Client: What kind of surface does the nanobody cover on this target, a PF09969 family protein from Leptospira?

Consultant: A patch where helical stretches meet strands and loops, mixing hydrophobic side chains with charged ones. All the structures and effects we discuss come from prediction, with no binding measurements behind them.

Client: Here is the target, possibly just one domain of the protein: MGKKIWTLREAKEVLPTIIEITSEYYEKCSVLAKELRASIYPENVMETKEAEIADLVQSWSGQMLALGLDVKGLWLVDFDHGKGYYCWTWGEDDVMYEHGYNDGFRSRKLIEKPSEDSDDGNQ

And here is the starting nanobody: QVQLQESGGGLVQAGGSLRLSCAASGSISIFKSVGWYRQAPGKQREFVAISYGESADYAGSVKGRFTISRDNAKNTVYLQMNSLEPEDTAVYYCNVDSILGDYWGQGTQVTVSA

Computed backbone of the complex, before any changes:
């Protein structure tokens, strides 16, 4: 199956699922990270907990890939829209940002107004 | 819990190159991002470069001249600095934003002479 190309509408429609899945992984990782920062375990137990976090991150990444997303970093996914990426990270409640194929998260910018008013204004 | 050690700074003539290294304790696979910042005397710390895994972003003043990279096997992040200019003179800091928290190195001095 070829790589999915997203419309903004499709990205917004799937976002609740992305948020739900990501929230569960984020919470599990946060609990383990809190335990590791408290340093209350022997080294071998702490190494096991670090491995658990890595496994959770890999599992989360796999679920995002299965949805057709590009995983660009921890809790950070991109929707390939054919000319660049719509961009979302944990903590954002909507798909609001985009960036070019040669740009990254820090260079992302707000998506223009709905296409009816701004469709031909940018090209 | 995460400790960062920068190295590779020094004195270099304008037009020259340096490669900074940042060695991290622990696995870098749990890092959300790794980056480089710099602080010149009397100025605030400013962004230089950041990596979010497969992607990277750069400050406009260094884009095209600096490259961030990493070696996962060595848990090390690099900043290759080419075509250095006197205004690049600063203390360079490695930063990691991980699931475990936000961590900073001690910094390494880069001095670019005319």
């Amino acid at each position: 199956m070829g790589k999915k190309i997203w419309t903004l509408r499709e990205a917004k429609e799937v976002l609740p699922t992305i948020i739900e899945i990501t929230s569960e992984y984020y919470e599990k990782c946060s609990v383990l990270a809190k335990e590791l920062r408290a340093s209350i375990y022997p080294e071998n137990v702490m190494e096991t907990k670090e491995a658990e976090i890595a496994d959770l991150v890999q599992s989360w990444s796999g679920q995002m890939l299965a949805l057709g997303l590009d995983v660009k970093g921890l809790w950070l996914v991109d929707f390939d829209h054919g000319k660049g990426y719509y961009c979302w990270t944990w903590g954002e409640d909507d798909v609001m940002y985009e960036h070019g194929y040669n740009d990254g998260f820090r260079s992302r910018k707000l998506i223009e107004k709905p296409s009816e008013d701004s469709d031909d204004g940018n090209q | 819990q995460v400790q960062l050690q920068e190295s590779g700074g020094g004195l270099v003539q304008a037009g020259g190159s340096l490669r900074l290294s940042c060695a991290a304790s622990g696995s870098i696979s749990i890092f959300k991002s790794v980056g480089w910042y710099r602080q010149a005397p009397g100025k605030q710390r400013e962004f230089v470069a950041i990596s979010y895994g497969e992607s990277a972003d750069y400050a406009g003043s260094v884009k095209g001249r600096f490259t961030i990279s990493r070696d996962n096997a060595k848990n090390t992040v690099y900043l290759q600095m080419n075509s250095l200019e006197p205004e690049d003179t600063a203390v360079y800091y490695c930063n990691v934003d991980s699931i475990l928290g936000d961590y900073w190195g001690q910094g390494t001095q880069v001095t670019v002479s005319a």

Consultant: Numbering runs sequentially along each chain, with no antibody scheme. Each step mutates the parent, meaning the best design so far. The starting nanobody has no reliably predicted position on the target.

Client: Is predicted binding gained or reduced with L100D and G101F, in CDR3?

Consultant: Neither; it's about unchanged. The variant does find a pose, with Asp100 brushing the target's Lys34 and Phe101 resting against its Arg37, but that isn't enough to replace the parent.

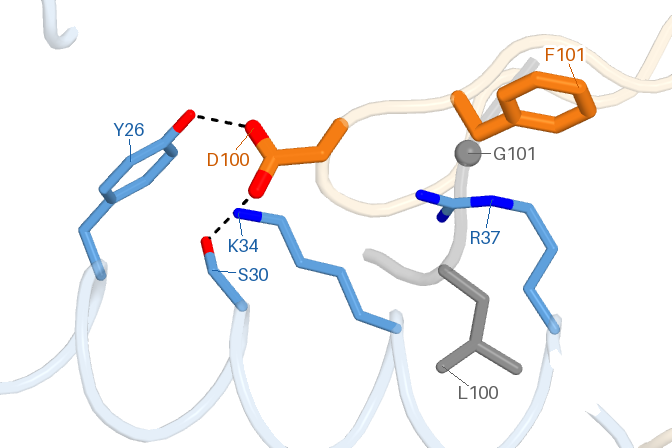
L100D and G101F near target Lys34 and Arg37, with the old binder overlaid on the new pose, old side chains gray, new ones orange and target residues blue. Here and below, any dashes link polar atoms that lie close in one sampled model; the text follows the consensus of the predictions, so the two can differ.

Client: How's modelled binding affected by S29P in CDR1 with L100F?

Consultant: Negatively. Proline restricts the backbone and phenylalanine adds bulk, but neither parent nor variant docks convincingly, so the cause is unclear.

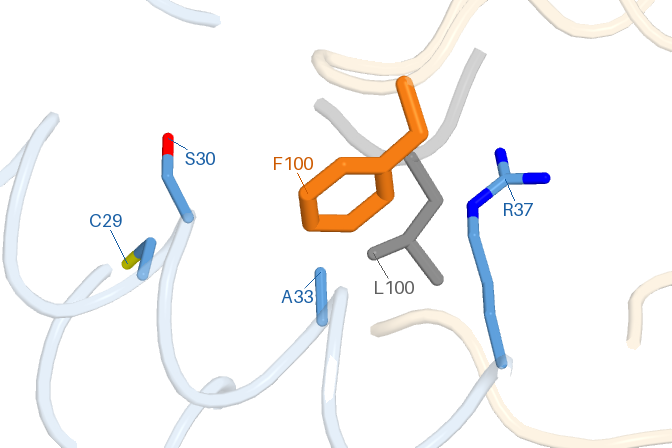
L100F near target Cys29, Ala33 and Arg37, with the old binder overlaid on the new pose.

Client: Is the Y103N variant predicted to strengthen or weaken binding?

Consultant: Predicted to weaken it. A small amide replaces an aromatic ring in CDR3, and there are no dependable contacts to interpret.

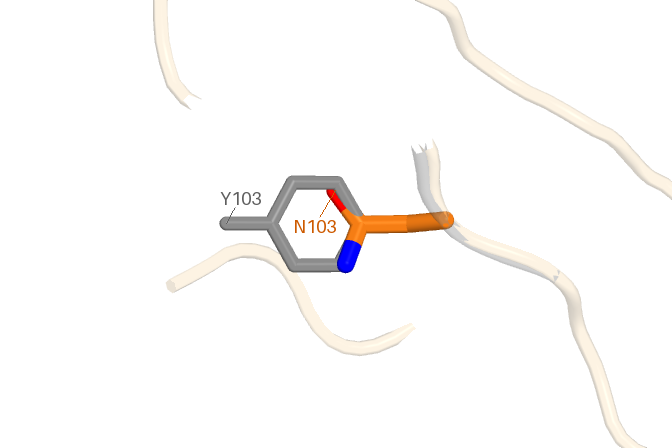
Y103N, with the old binder overlaid on the new pose and no target residue close enough to draw.

Client: With S55R in CDR2, is computed binding gained or reduced?

Consultant: Reduced. A long, positive side chain replaces a small hydroxyl, and the nanobody's placement stays uncertain.

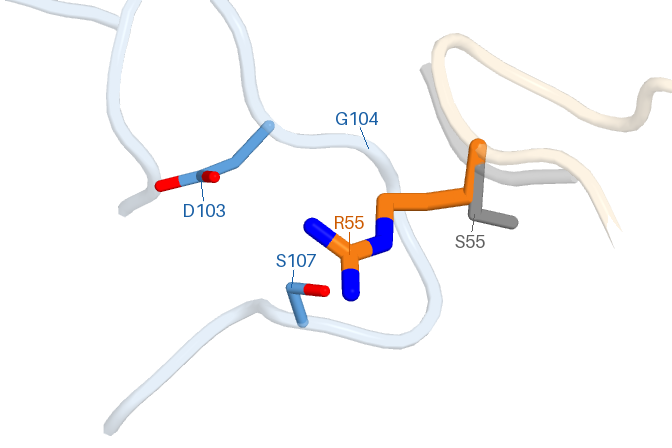
S55R near target Asp103, Gly104 and Ser107, with the old binder overlaid on the new pose.

Client: How does G101Y affect predicted binding?

Consultant: Negatively. Losing glycine may limit how CDR3 bends, although phenylalanine there was tolerated alongside L100D. No trustworthy pose emerges to settle it.

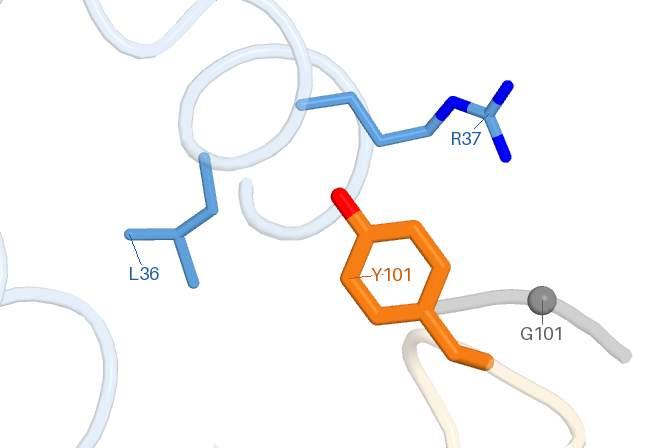
G101Y beside target Leu36 and Arg37.

Client: Is A56T, in CDR2, expected to strengthen or weaken binding?

Consultant: To weaken it. Threonine adds a branch and a hydroxyl, but the docking is again too uncertain to say why. The starting sequence is still the parent.

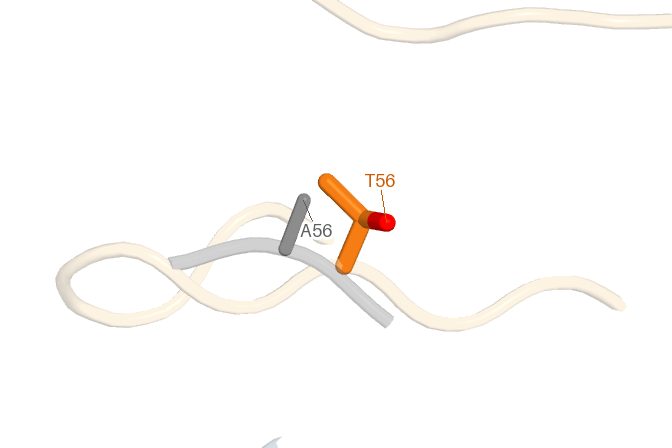
A56T, with no target residue close enough to draw.

Client: Is predicted binding gained or reduced with S29V and I50F?

Consultant: Gained, by a large margin, and this becomes the parent. The nanobody now has a well-defined pose, with Phe50 in CDR2 lying against the target's Phe105 and Arg106. An aromatic ring suits both a neighbouring ring and arginine's flat, charged end. Val29 makes no lasting contact, so Phe50 looks the likelier contributor, though neither mutation is tested alone.

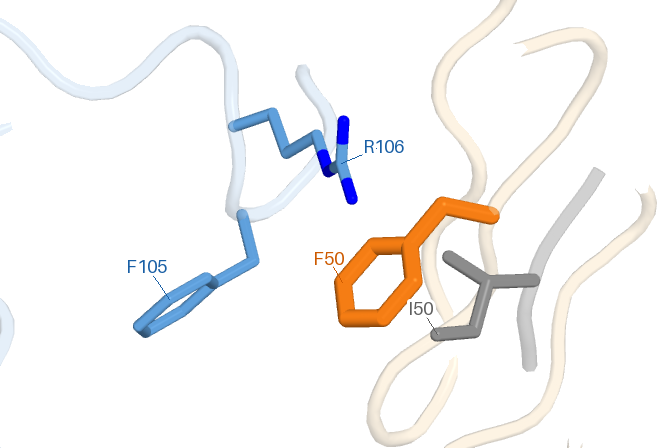
I50F beside target Phe105 and Arg106.

Client: How's modelled binding affected by S27T and I28K, in CDR1?

Consultant: Very negatively. In the parent, Ser27 grazes the target's Met46 and Glu50, and Ile28 also skims Glu50. Lysine might seem a natural partner for that glutamate, yet the variant loses its defined pose. Such light contacts don't explain so large a drop.

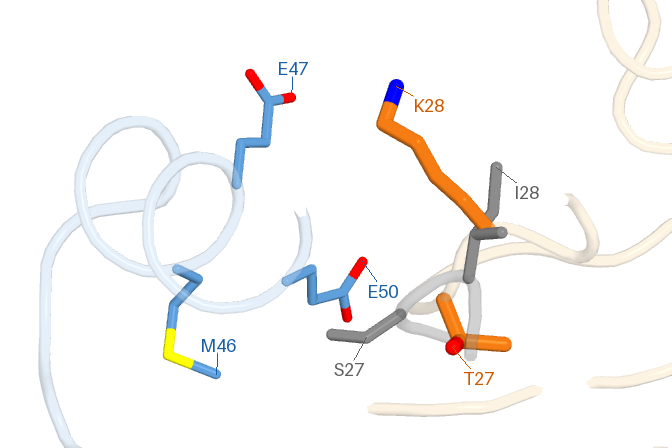
S27T and I28K near target Met46, Glu47 and Glu50.

Client: Is the D57H variant predicted to strengthen or weaken binding?

Consultant: Predicted to weaken it greatly. The binder's Asp57, in CDR2, nestles against the target's Gly104 and Arg106 and hydrogen-bonds to the backbone of Phe105, Arg106 and Ser107, as well as the Ser107 side chain. With histidine, no reliable pose remains. A carboxylate can gather several hydrogen-bond donors around itself, which a mostly neutral ring probably cannot imitate.

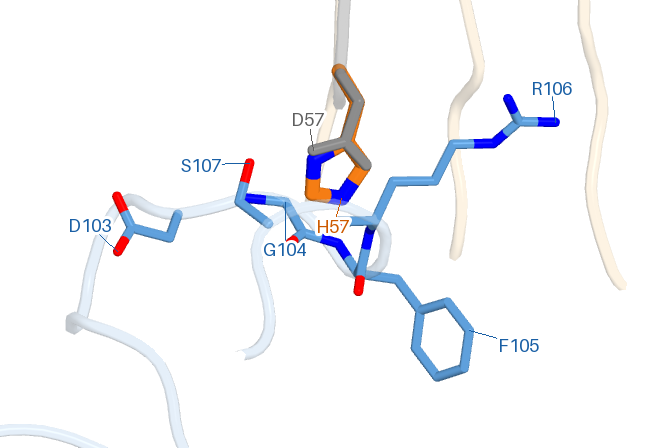
D57H beside target residues Asp103 to Ser107, with the variant overlaid on the earlier pose.

Client: Is computed binding gained or reduced with I28Y and I30R?

Consultant: Sharply reduced. Tyr28 actually adds contact, leaning on the target's Glu50 and Ile53 and bonding to Glu50 through its own backbone. But the binder's Ile30 lightly touched target Ile53, Ala54, Val57 and Leu74, and arginine grazes only the last two. A charge on that hydrophobic patch may be the cost, though the pair can't be separated.

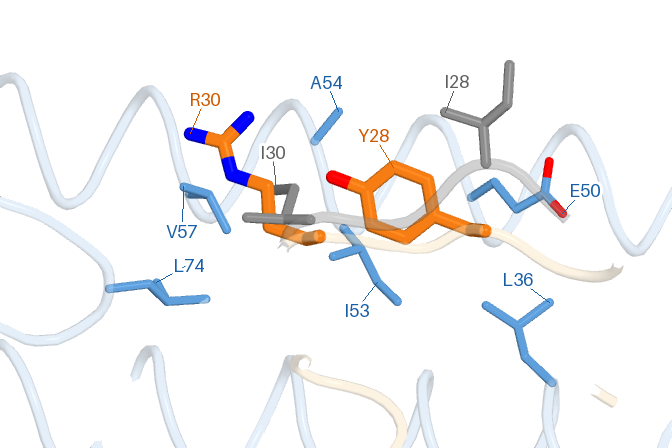
I28Y and I30R near target Glu50, Ile53, Ala54, Val57 and Leu74.

Client: How's predicted binding affected by E54W, in CDR2?

Consultant: Negatively. Tryptophan lies against the target's Lys72 as glutamate did, but gives up the opposite charge, a plausible reason for the decline. Elsewhere, hydrogen bonds disappear from the binder's Gln1 to the target's Arg37 backbone, and from the binder's Tyr37 to target Arg106.

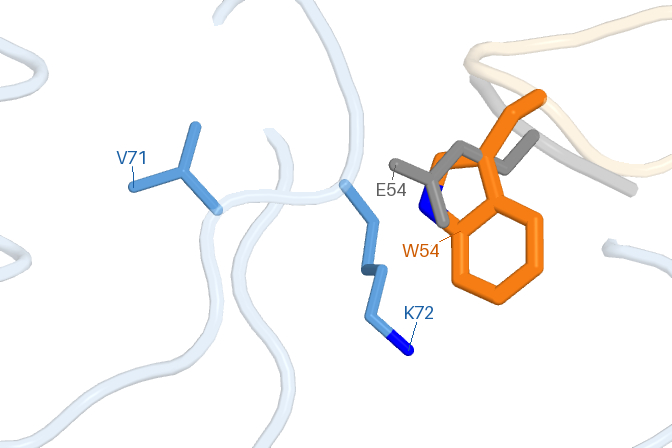
E54W beside target Val71 and Lys72.

Client: Are D57G and L100M together predicted to strengthen or weaken binding?

Consultant: To weaken it severely, leaving no credible pose. In the parent, Leu100 sits against the target's Ala33 and Leu36, and its backbone bonds to Arg37. Methionine could plausibly do similar work, whereas glycine removes the carboxylate of the binder's Asp57 entirely. Given D57H, I suspect that loss most.

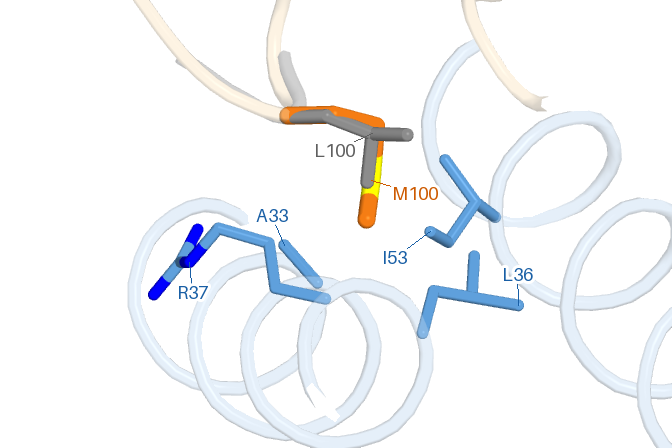
L100M near target Ala33, Leu36, Arg37 and Ile53, with the variant overlaid on the earlier pose.

Client: Is modelled binding gained or reduced with I28K and Y52F?

Consultant: Reduced. The binder's Tyr52, in CDR2, rests on target Leu76 and Phe105 while hydrogen-bonding to Thr89 and the Leu74 backbone. Phenylalanine keeps the packing but drops those bonds, suggesting the hydroxyl matters. Lys28 gains packing and a backbone bond with target Glu50, while the binder's Tyr37 loses its bond to Arg106. Either mutation could contribute.

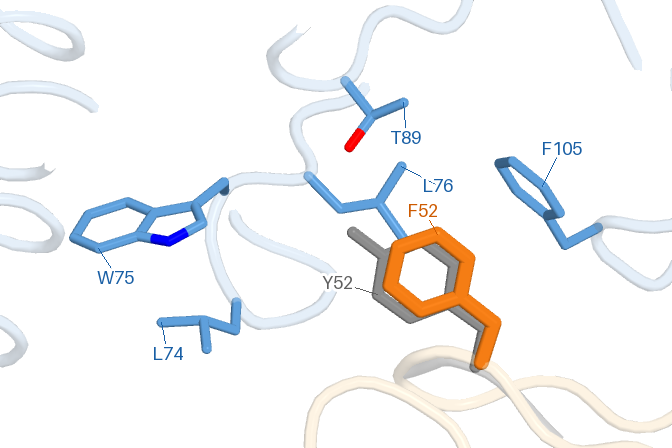
Y52F among target Leu74, Leu76, Thr89 and Phe105.

Client: How's predicted binding affected by F50W and Y52N?

Consultant: Very negatively, and the pose becomes unreliable. Both original residues press on the target's Phe105. Tryptophan may be too bulky there, and asparagine may be too short to reach Tyr52's hydrogen-bond partners.

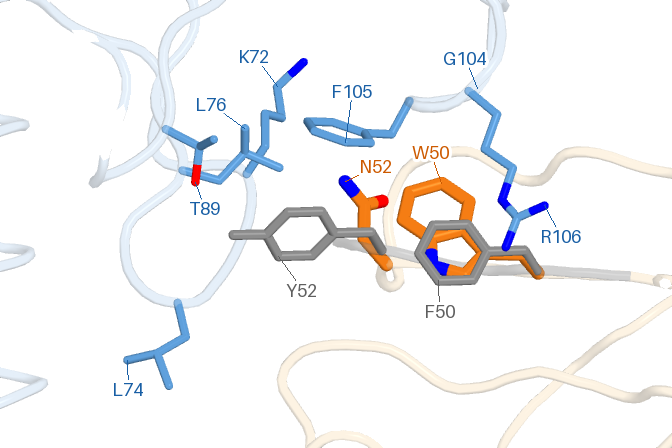
F50W and Y52N near target Leu76, Thr89, Phe105 and Arg106, with the variant overlaid on the earlier pose.

Client: Is the F31I variant, in CDR1, predicted to strengthen or weaken binding?

Consultant: Predicted to strengthen it, so it becomes the parent. Phe31 had no consistent contact, and Ile31 only brushes the target's Leu74. Its neighbours gain more: Val29 now packs against target Glu50 and Ile53, and Ile30 against Leu74. The smaller side chain may let CDR1 settle closer. The bonds from the binder's Gln1 and Tyr37 vanish here too, so they appear dispensable.

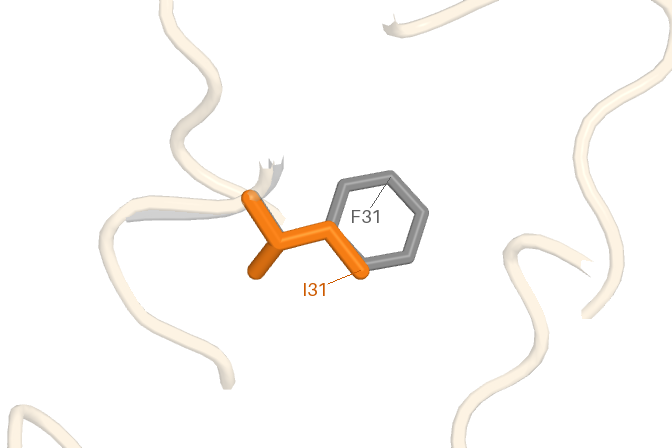
F31I, with no target residue close enough to draw.

Client: Is computed binding gained or reduced with G53Y and S55Q, in CDR2?

Consultant: Greatly reduced, with no dependable pose left. The binder's Gly53 lay just against target Lys72 and Leu76, and Ser55 skimmed the target loop from Tyr101 to Gly104. Larger residues may crowd this turn, or it may need glycine's flexibility.

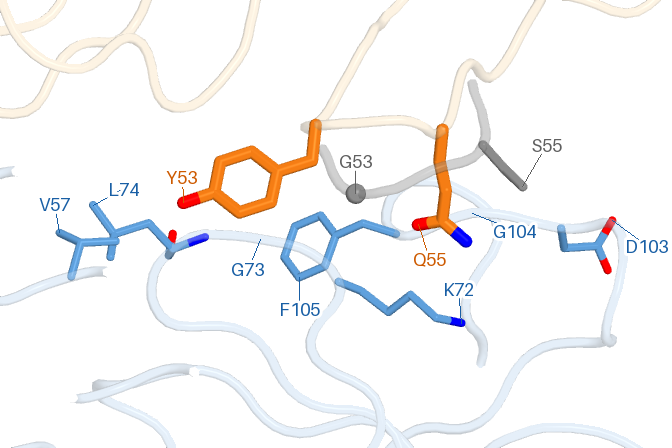
G53Y and S55Q near target Lys72, Leu74, Asp103 and Gly104.

Client: How's modelled binding affected by V29G and Y52R?

Consultant: It isn't, really, and the parent stays. Gly29 gives up valine's packing on target Glu50 and Ile53. Arg52 reproduces tyrosine's contacts, lying on target Leu76 and Phe105 and bonding to Thr89 and the Leu74 backbone. That suggests the position needs reach and a hydrogen-bond donor more than a ring, though the two mutations could offset each other.

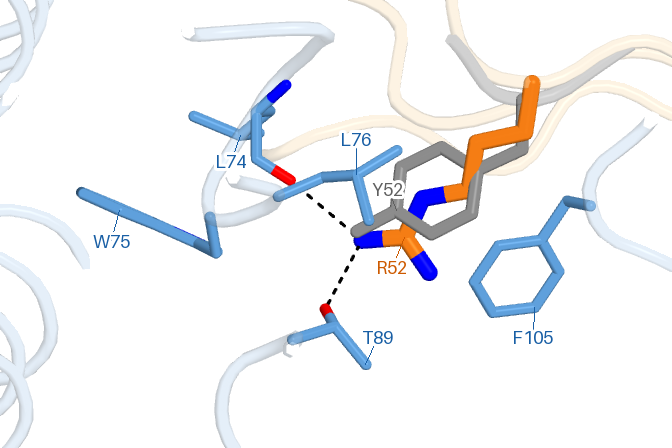
Y52R among target Leu74, Leu76, Thr89 and Phe105.

Client: Are S27N and A56P predicted to strengthen or weaken binding?

Consultant: To strengthen it, and both carry forward. Asn27 keeps serine's hydrogen bond to the target's Glu50 and adds packing against it. Pro56 just grazes target Gly104, as alanine did, but may stiffen CDR2 next to Asp57. Either or both could supply the gain.

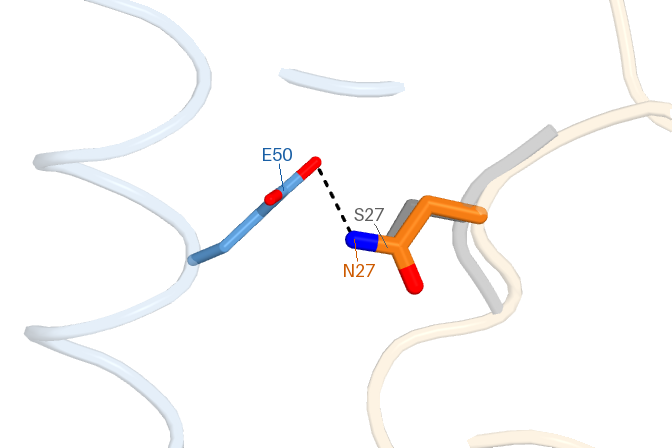
S27N beside target Glu50.

Client: Is predicted binding gained or reduced with Y52E and D57E?

Consultant: Heavily reduced. The binder's Glu57 preserves the contacts aspartate made. Glu52, however, retains only target Leu76, losing Phe105 and the bonds to Leu74 and Thr89. A carboxylate cannot donate a hydrogen bond to a backbone carbonyl, so Y52E is the stronger suspect. The binder's Phe50 also comes off target Phe105, and Ser55 loses a bond to the target's Asn102 backbone.

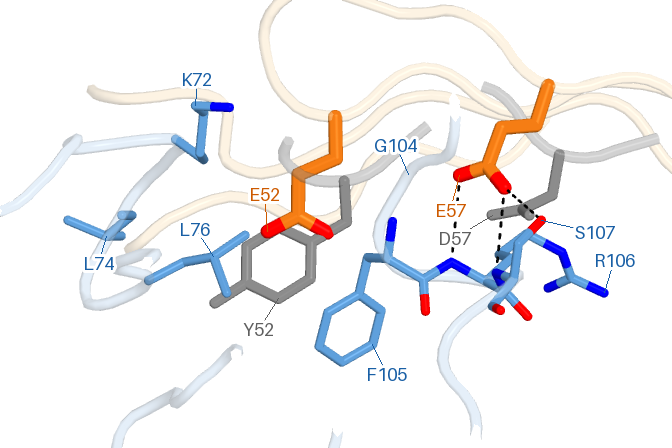
Y52E and D57E near target Leu74, Leu76, Phe105, Arg106 and Ser107.

Client: Which design comes out best overall?

Consultant: The one carrying S27N, S29V, F31I, I50F and A56P. It has a confidently modelled interface and far better predicted binding than the start.

Its sequence is: QVQLQESGGGLVQAGGSLRLSCAASGNIVIIKSVGWYRQAPGKQREFVAFSYGESPDYAGSVKGRFTISRDNAKNTVYLQMNSLEPEDTAVYYCNVDSILGDYWGQGTQVTVSA

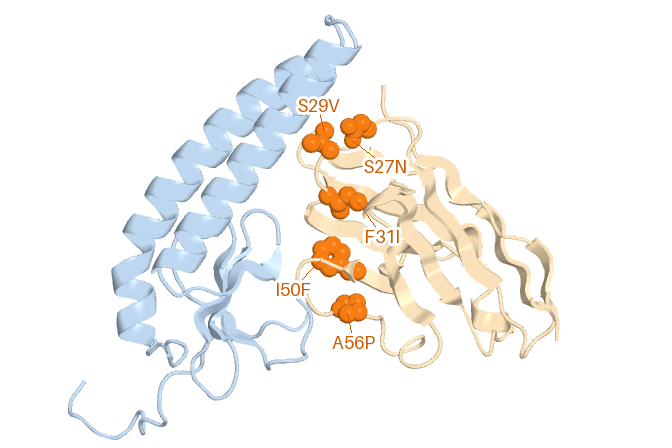
The whole final complex, with the target pale blue, the binder pale orange and side chains that differ from the start as orange spheres.

Client: So what does this target want from a binder?

Consultant: The predictions favor a CDR2 fitted closely to the target's loop from Asn102 to Ser107. That means phenylalanine at binder position 50 against target Phe105 and Arg106, with framework Phe47 also on Arg106, and a carboxylate at 57 for the loop's backbone. Position 52 favors a long hydrogen-bond donor, tyrosine or possibly arginine, reaching target Leu74 and Thr89. Glu54 forms a salt bridge with target Lys72, flanked by small residues at binder positions 53 and 55, with proline accepted at 56.

In CDR1, they favor Asn27 bonding to target Glu50, and compact hydrophobic residues at 29 to 31, with Val29 on target Ile53 and Ile30 on target Val57 and Leu74. The binder's Lys32 also rests on Leu74. In CDR3, Ile99 covers target Cys29, Ile53 and Leu74, while Leu100 covers Ala33 and Leu36.

They argue against removing the binder's acids at 54 or 57. With less certainty, since those mutations mostly come in pairs, they also disfavor a short, acidic or purely hydrophobic residue at 52, extra bulk at 50, 53 or 55, and a positive charge at 30.